# Tuning a minibinder against a Methylobacterium DUF6894 protein

The target was a DUF6894 domain-containing protein from Methylobacterium.

Target sequence: MPRYFFDTNDGLDFRDHIGCEFRDQAALRRGALKAITGLLAAGSEKCDSYSVVLQVRDEQDETIFVIRSVCQIDIQDKF

Starting minibinder: NEEEEEEEVEREARRLYESILGLSAAERRERARAYMRSVQGKGERGQRVAQLAFIELARRLGGDAPPFHYYLAALRQ

The two are predicted to dock like this:
Amino acid sequence: MPRYFFDTNDGLDFRDHIGCEFRDQAALRRGALKAITGLLAAGSEKCDSYSVVLQVRDEQDETIFVIRSVCQIDIQDKF
Amino acid sequence: NEEEEEEEVEREARRLYESILGLSAAERRERARAYMRSVQGKGERGQRVAQLAFIELARRLGGDAPPFHYYLAALRQ
Repeated sequence: MPRYFFDTNDGLDFRDHIGCEFRDQAALRRGALKAITGLLAAGSEKCDSYSVVLQVRDEQDETIFVIRSVCQIDIQDKF
Repeated sequence: NEEEEEEEVEREARRLYESILGLSAAERRERARAYMRSVQGKGERGQRVAQLAFIELARRLGGDAPPFHYYLAALRQ
């Protein structure tokens, strides 16, 4: 199965040197979405604004796609 | 050489893993991020050290591990 590498940036760069195998592009997209969703949830626990960029690379070091996400929590007056 | 360099990376990763494992859950994320901050812009060695340590933390702690490795832990399922 092809191997892909998930690099992330949320203010700190993290380069994936191990990677994971995915059977097809649907599995890859699903894995990437699951990864960035988990990162957003964890980073947003104590921050009202948190951004994460996830970049997917293949074995030729070429970028396949990028997910850019932001979680913004707007607190209302009574909260 | 490459073998010696890899052994050094593995030893450093083990030390980092042990230093984080002994902390409370709240302190683990902060310590992991502090390490990542300390190696920013200094080449790939520190990144490799961090990844090995964080993977082992995810294997040991599951969902309680620092979030850098959620996607790897989720895929192992």

Every structure and binding effect described here was predicted by computation, and none was measured in a laboratory.

## Q51→S/H69→S/A73→L

The first mutant, Q51→S/H69→S/A73→L, was predicted to be helpful. In the binder's third helix, Q51 had spread across target F14, D16, H17 and I18. Serine gave up a hydrogen bond to target D16 but bonded to the backbone of R15 and H17, while binder I55 settled against target I18. A smaller side chain may have let the helix fit this loop better. In helix 4, neither S69 nor L73 made lasting contact, though the credit could not be divided. This mutant became the template, the design on which further substitutions were made.

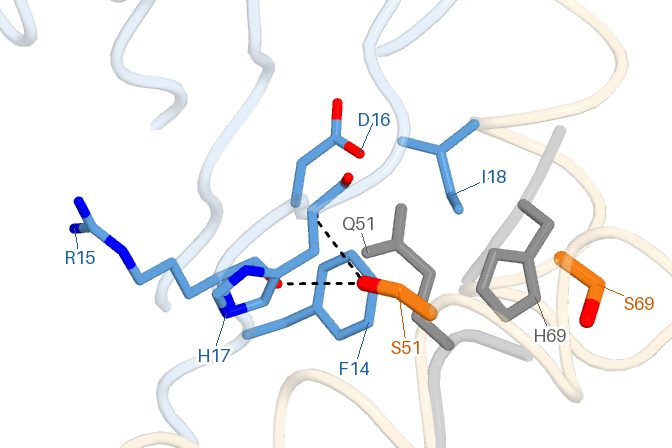
Q51→S and H69→S beside target F14, R15, D16, H17 and I18, with old side chains gray, new ones orange and target residues blue. These views use one predicted model apiece and draw its polar contacts as dashes; the text counts only contacts that most of the models share.

## S51→Y/L52→M/L75→I

S51→Y/L52→M/L75→I was computed to be highly unfavorable, and the template was kept. Binder S51 had nestled against the target loop, L52 had grazed target I18, and L75 had rested on target F6 and A35. The mutant could not be placed reliably on the target. Tyrosine may have been too bulky for the serine's space, and isoleucine's branching near the backbone could also have spoiled the fit.

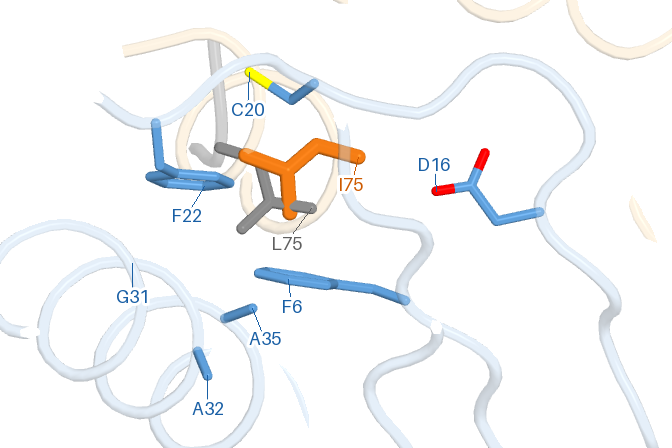
L75→I with target F6, C20, F22 and A35 among the surrounding residues.

## A50→K/Y71→M/R76→M

By the model, A50→K/Y71→M/R76→M was far less likely to bind than the template, and no convincing complex emerged. Binder A50 had lain against target F14, an awkward place for a long, charged lysine. Binder Y71 had touched target F6, T8, F14, A35 and L39 and hydrogen-bonded to the F6 backbone, using a ring and hydroxyl that methionine lacks. Binder R76 had only brushed target C20.

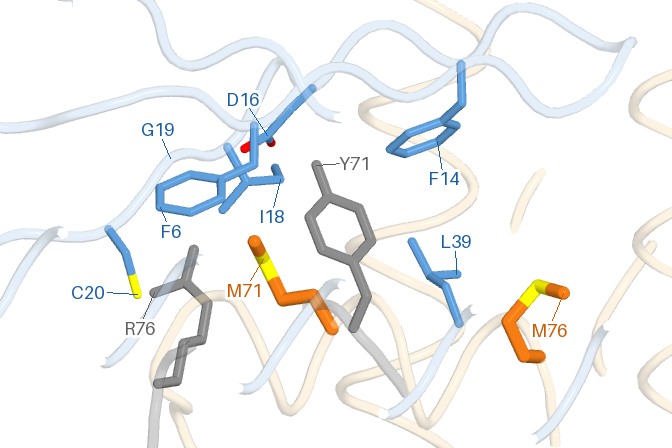
Y71→M and R76→M laid onto the template's pose, near target F6, F14, D16, C20 and L39.

## M36→Q/F54→L

M36→Q/F54→L was computed to be favorable and became the new template. Both positions, in helices 2 and 3 respectively, stayed against target F14, but the binder shifted. Its R33 gained a hydrogen bond to the backbone of target D10, and its Q47 met and bonded to target H17. In exchange, binder Q40 stopped packing against target L12 and D13, and binder E44 lost a salt bridge to target R15. Reshaping the side chains around F14 perhaps allowed a better seating, though neither substitution was tested alone.

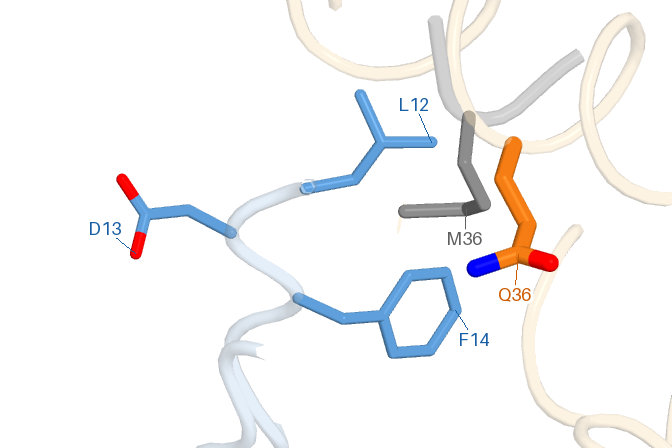
M36→Q beside target L12, D13 and F14.

## R48→S/Y71→W/R76→Y

R48→S/Y71→W/R76→Y was predicted to be very harmful, leaving no trustworthy bound structure. In the new template, binder R48 had leaned on target I18, while binder R76 had formed a salt bridge with target D16. Binder Y71 had hydrogen-bonded to target T8 and fitted against A35, I36 and L39. Lost reach at 48, a larger ring without a hydroxyl at 71 and lost charge at 76 were all plausible causes.

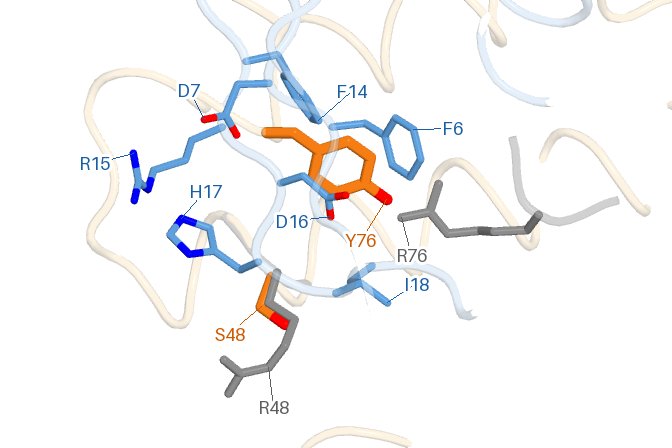
R76→Y and R48→S overlaid on the template's pose, with target residues including F6, F14, D16 and I18.

## S19→E/Q36→M

The model rated S19→E/Q36→M as strongly unfavorable. Position 19, in helix 1, had no stable contact before or after. The restored methionine still touched target F14, but the earlier trade was reversed: binder Q40 and E44 regained their old contacts, while the hydrogen bonds from R33 to the target D10 backbone and from Q47 to target H17 disappeared. This suggested that Q36 supported the template's seating, although S19→E could also have contributed.

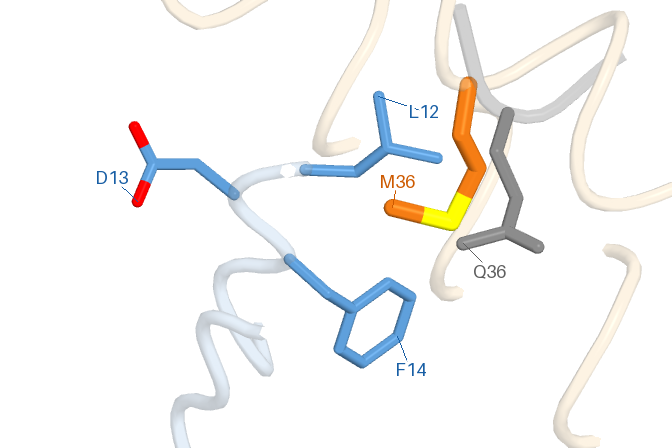
Q36→M next to target L12, D13 and F14.

## G22→N/E44→D

With G22→N/E44→D, the modelled design was much less likely to bind. Binder E44 had packed against target H17, and the shorter aspartate hydrogen-bonded to it instead. However, the binder moved, its Q47 let go of that histidine, and its R33 lost the bond to the target D10 backbone. The new bond apparently did not repay those losses. Position 22 stayed off the interface, though replacing glycine might have strained its loop.

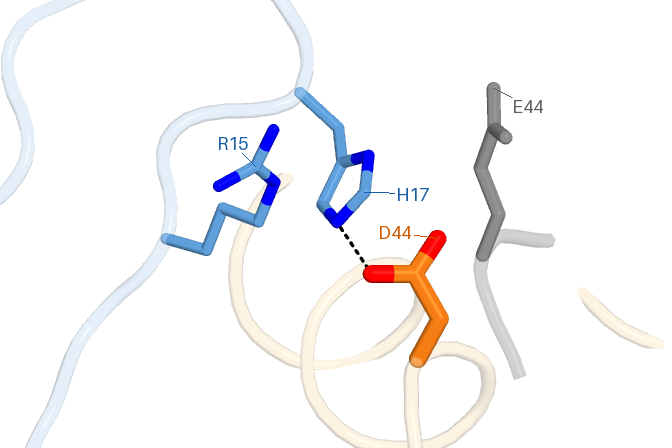
E44→D with target R15 and H17.

## E44→D/R76→L

Pairing E44→D with R76→L was predicted to be very harmful. Binder D44 again bonded to target H17 as the R33 and Q47 hydrogen bonds gave way. At the end of helix 4, position 76 left target D16 and C20 and, in the shifted complex, lay against target A42. That small hydrophobic contact seemed a poor replacement for a salt bridge.

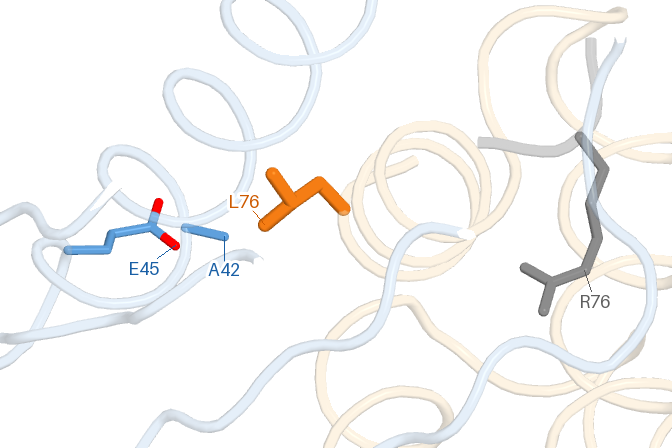
R76→L near target A42 and E45, with the old binder laid onto the new pose.

## E44→D/L72→P

E44→D/L72→P came out as highly unfavorable in the computation. Binder L72 had helped cover target F14, whereas proline made no lasting contact. Proline also lacks the backbone hydrogen that holds a helix together, so it may have distorted helix 4. Meanwhile, binder D44 bonded to target H17, with the same losses at binder R33 and Q47.

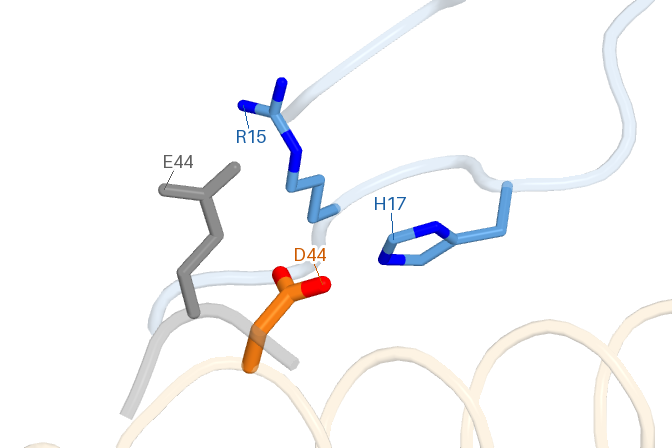
E44→D beside target R15 and H17, with the old binder superimposed on the new pose.

## Q36→M/L72→P/R76→L

Q36→M/L72→P/R76→L made binding far less likely, by the model. Binder M36 stayed on target F14, but P72 and L76 had no steady partners, and binder S51 and L54 also came away from F14. The displaced binder found other contacts, A26 with target K46 and R29 with target D10 and Y50. These apparently could not make up for loosening the hold on target F14 and D16.

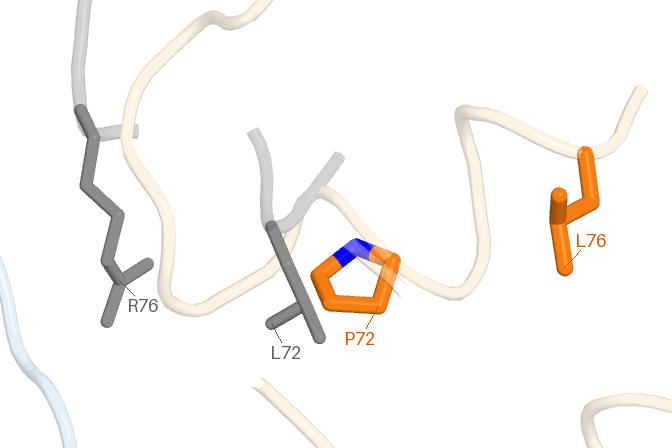
R76→L and L72→P with the old binder laid onto the new pose and no target residue near enough to draw.

## S19→E/G22→N/I55→A

The prediction for S19→E/G22→N/I55→A was strongly unfavorable. Binder positions 19 and 22 remained off the interface. Alanine at 55 packed against target I18, which isoleucine had only skimmed, as the binder shifted and its Y71 reached target F6 and F14. Binder E44 lost its packing on target H17, and the R33 and Q47 hydrogen bonds broke. Contacts at the substituted sites alone did not explain the result.

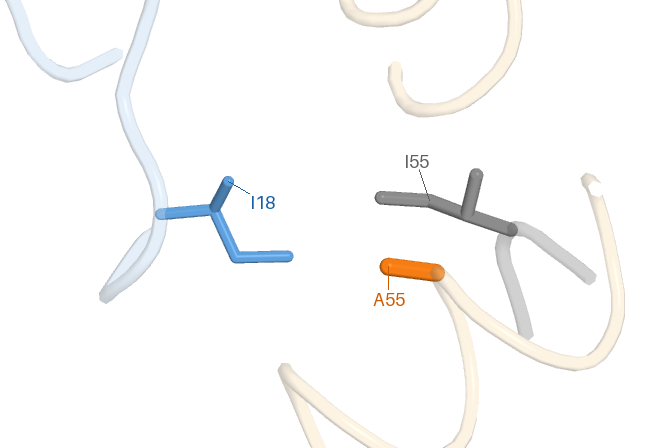
I55→A beside target I18.

## R33→Y/S51→Y

R33→Y/S51→Y was predicted to be severely harmful, with no dependable placement on the target. Binder R33 had held target D10 through both a salt bridge and a backbone hydrogen bond while lying against target L12. Tyrosine could not supply that charge. Binder S51 had fitted against target F14 and I18, where a large ring probably lacked room.

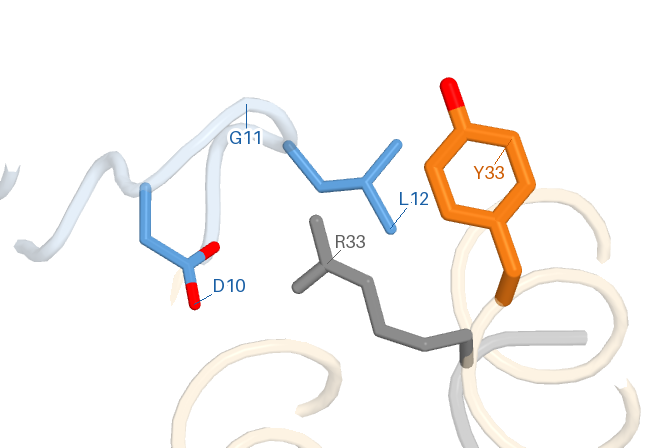
R33→Y laid onto the template's pose, beside target D10, G11 and L12.

## R45→K/R76→Q

R45→K/R76→Q was computed to be very unfavorable, and its bound arrangement was uncertain. Binder R45 had made no stable contact, and lysine preserved its charge. Suspicion therefore fell mainly on position 76, where neutral glutamine could not maintain the salt bridge to target D16, although an effect of R45→K was not excluded.

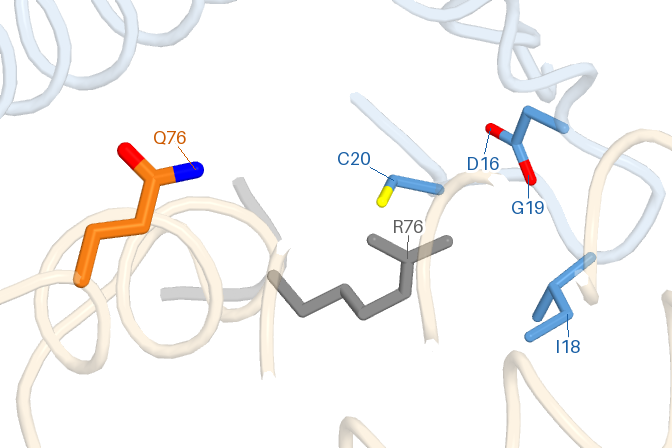
R76→Q overlaid on the template's pose, near target D16, I18, G19 and C20.

## R33→K/R76→Y

By the model, R33→K/R76→Y was much less likely to bind, and it yielded no reliable complex. The binder's arginines had paired with target D10 and D16, respectively. Tyrosine removed the charge at 76. Lysine kept it at 33, but may have been less able than arginine's broad, flat tip to engage a side chain and backbone together.

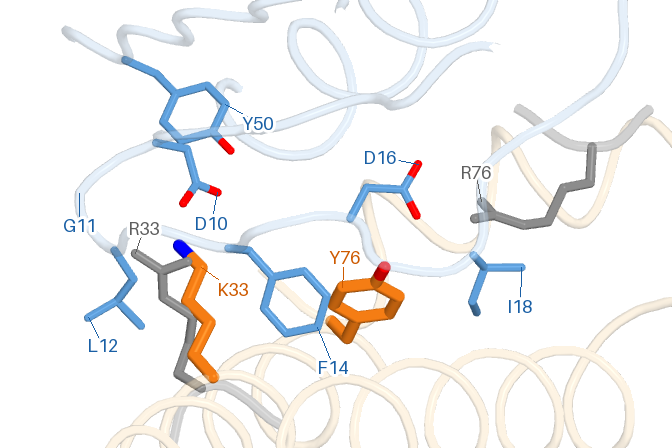
R76→Y and R33→K on the template's pose, with target residues including D10, L12, D16 and I18.

## S19→E/E44→D/I55→A

Combining S19→E, E44→D and I55→A was predicted to be very harmful. Binder D44 hydrogen-bonded to target H17, A55 rested on target I18, and E19 had no steady partner. Yet the binder slid, returning its Q40 to packing against target L12 and D13 and breaking the R33 and Q47 hydrogen bonds. Overall seating seemed to matter more than local gains.

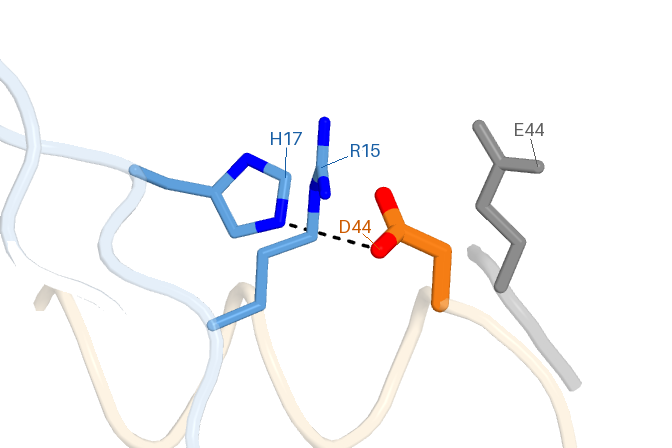
E44→D near target R15 and H17, with the old binder placed on the new pose.

## R33→M/Q36→E

R33→M/Q36→E was computed to be highly unfavorable, and the model could not settle on a complex. Methionine might have preserved the packing against target L12, but not the salt bridge to target D10. Glutamate put a negative charge at a position facing target F14, near an already acidic loop, where neutral glutamine was probably easier to accommodate.

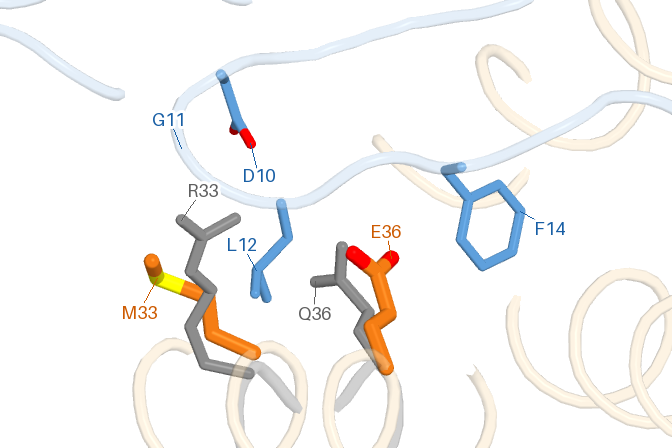
R33→M and Q36→E laid onto the template's pose, beside target D10, G11, L12 and F14.

## Q36→M/E44→D/R76→L

The model found Q36→M/E44→D/R76→L far less likely to bind. Binder M36 and D44 still touched target F14 and H17, respectively, but L76 lost hold of target D16 and C20. Although binder S51 gained a bond to the target R15 backbone, the shift again cost the R33 and Q47 hydrogen bonds, probably compounding the missing salt bridge.

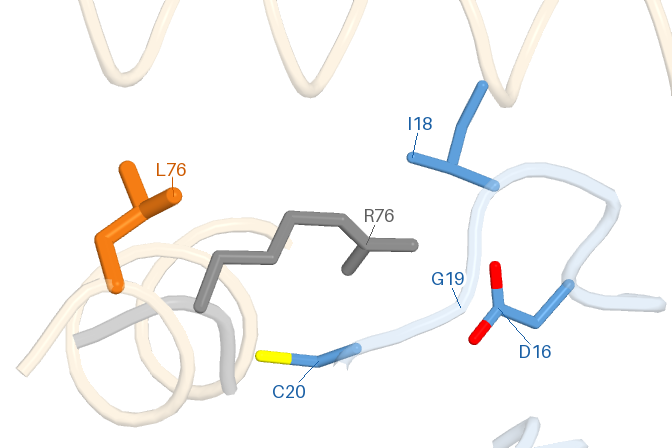
R76→L with target D16, I18, G19 and C20.

## Y17→V/L21→A/L72→P

Y17→V/L21→A/L72→P was predicted to be strongly harmful. Binder position 72 moved from target F14 to L39, binder F68 reached target F22, and the R33 and Q47 hydrogen bonds were lost. Proline may have bent helix 4. Binder positions 17 and 21 had no lasting target contact, but shrinking them could have loosened the binder's own fold.

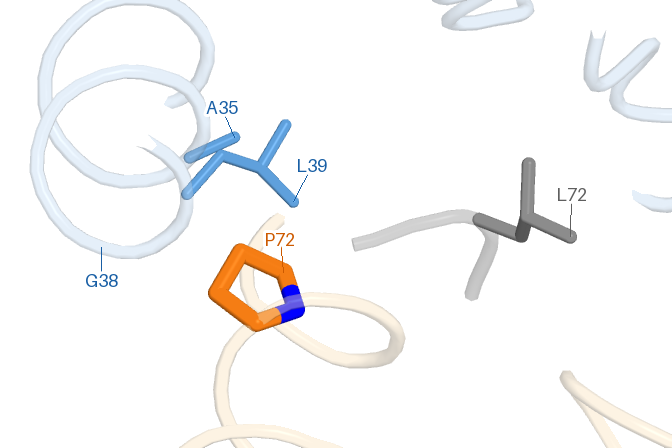
L72→P near target A35, G38 and L39, with the old binder laid onto the new pose.

## The final design: M36→Q/Q51→S/F54→L/H69→S/A73→L

The best design combined Q51→S/H69→S/A73→L with M36→Q/F54→L. By the model, it was far more likely to bind than the starting minibinder, and its interface was predicted with confidence.

Final sequence: NEEEEEEEVEREARRLYESILGLSAAERRERARAYQRSVQGKGERGQRVASLALIELARRLGGDAPPFSYYLLALRQ

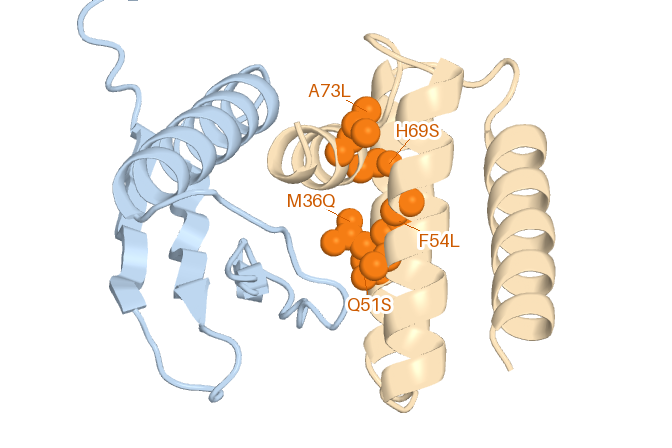
The whole final complex, with the target pale blue, the binder pale orange and side chains that differ from the start as orange spheres.

## What the predictions favored

The predictions favored a binder that surrounded target F14, using neutral Q36, small S51 and hydrophobic L54, F68 and L72. Binder R48, S51 and L52 covered target I18. In helix 4, Y71 offered a hydroxyl to target T8 and a ring to the target helix at A35, I36 and L39, with binder L75 and P67 extending the nonpolar contact.

Around this patch, the model preferred arginines at binder positions 33 and 76, paired with target D10 and D16. Long polar side chains held the intervening target loop, with binder Q40 bonding to the D13 backbone and binder E44 and Q47 meeting H17.

The changes to avoid, by these predictions, were replacing binder R33, Y71 or R76, putting tyrosine at 51 or proline at 72, shortening E44 or I55, restoring methionine at 36, and adding charge against target F14. Every mutant carried several substitutions, so these preferences were inferred from combinations. The most consistent warning sign was a shifted binder that gained new contacts while losing its hydrogen bond to the target D10 backbone, usually along with the bond from Q47 to target H17.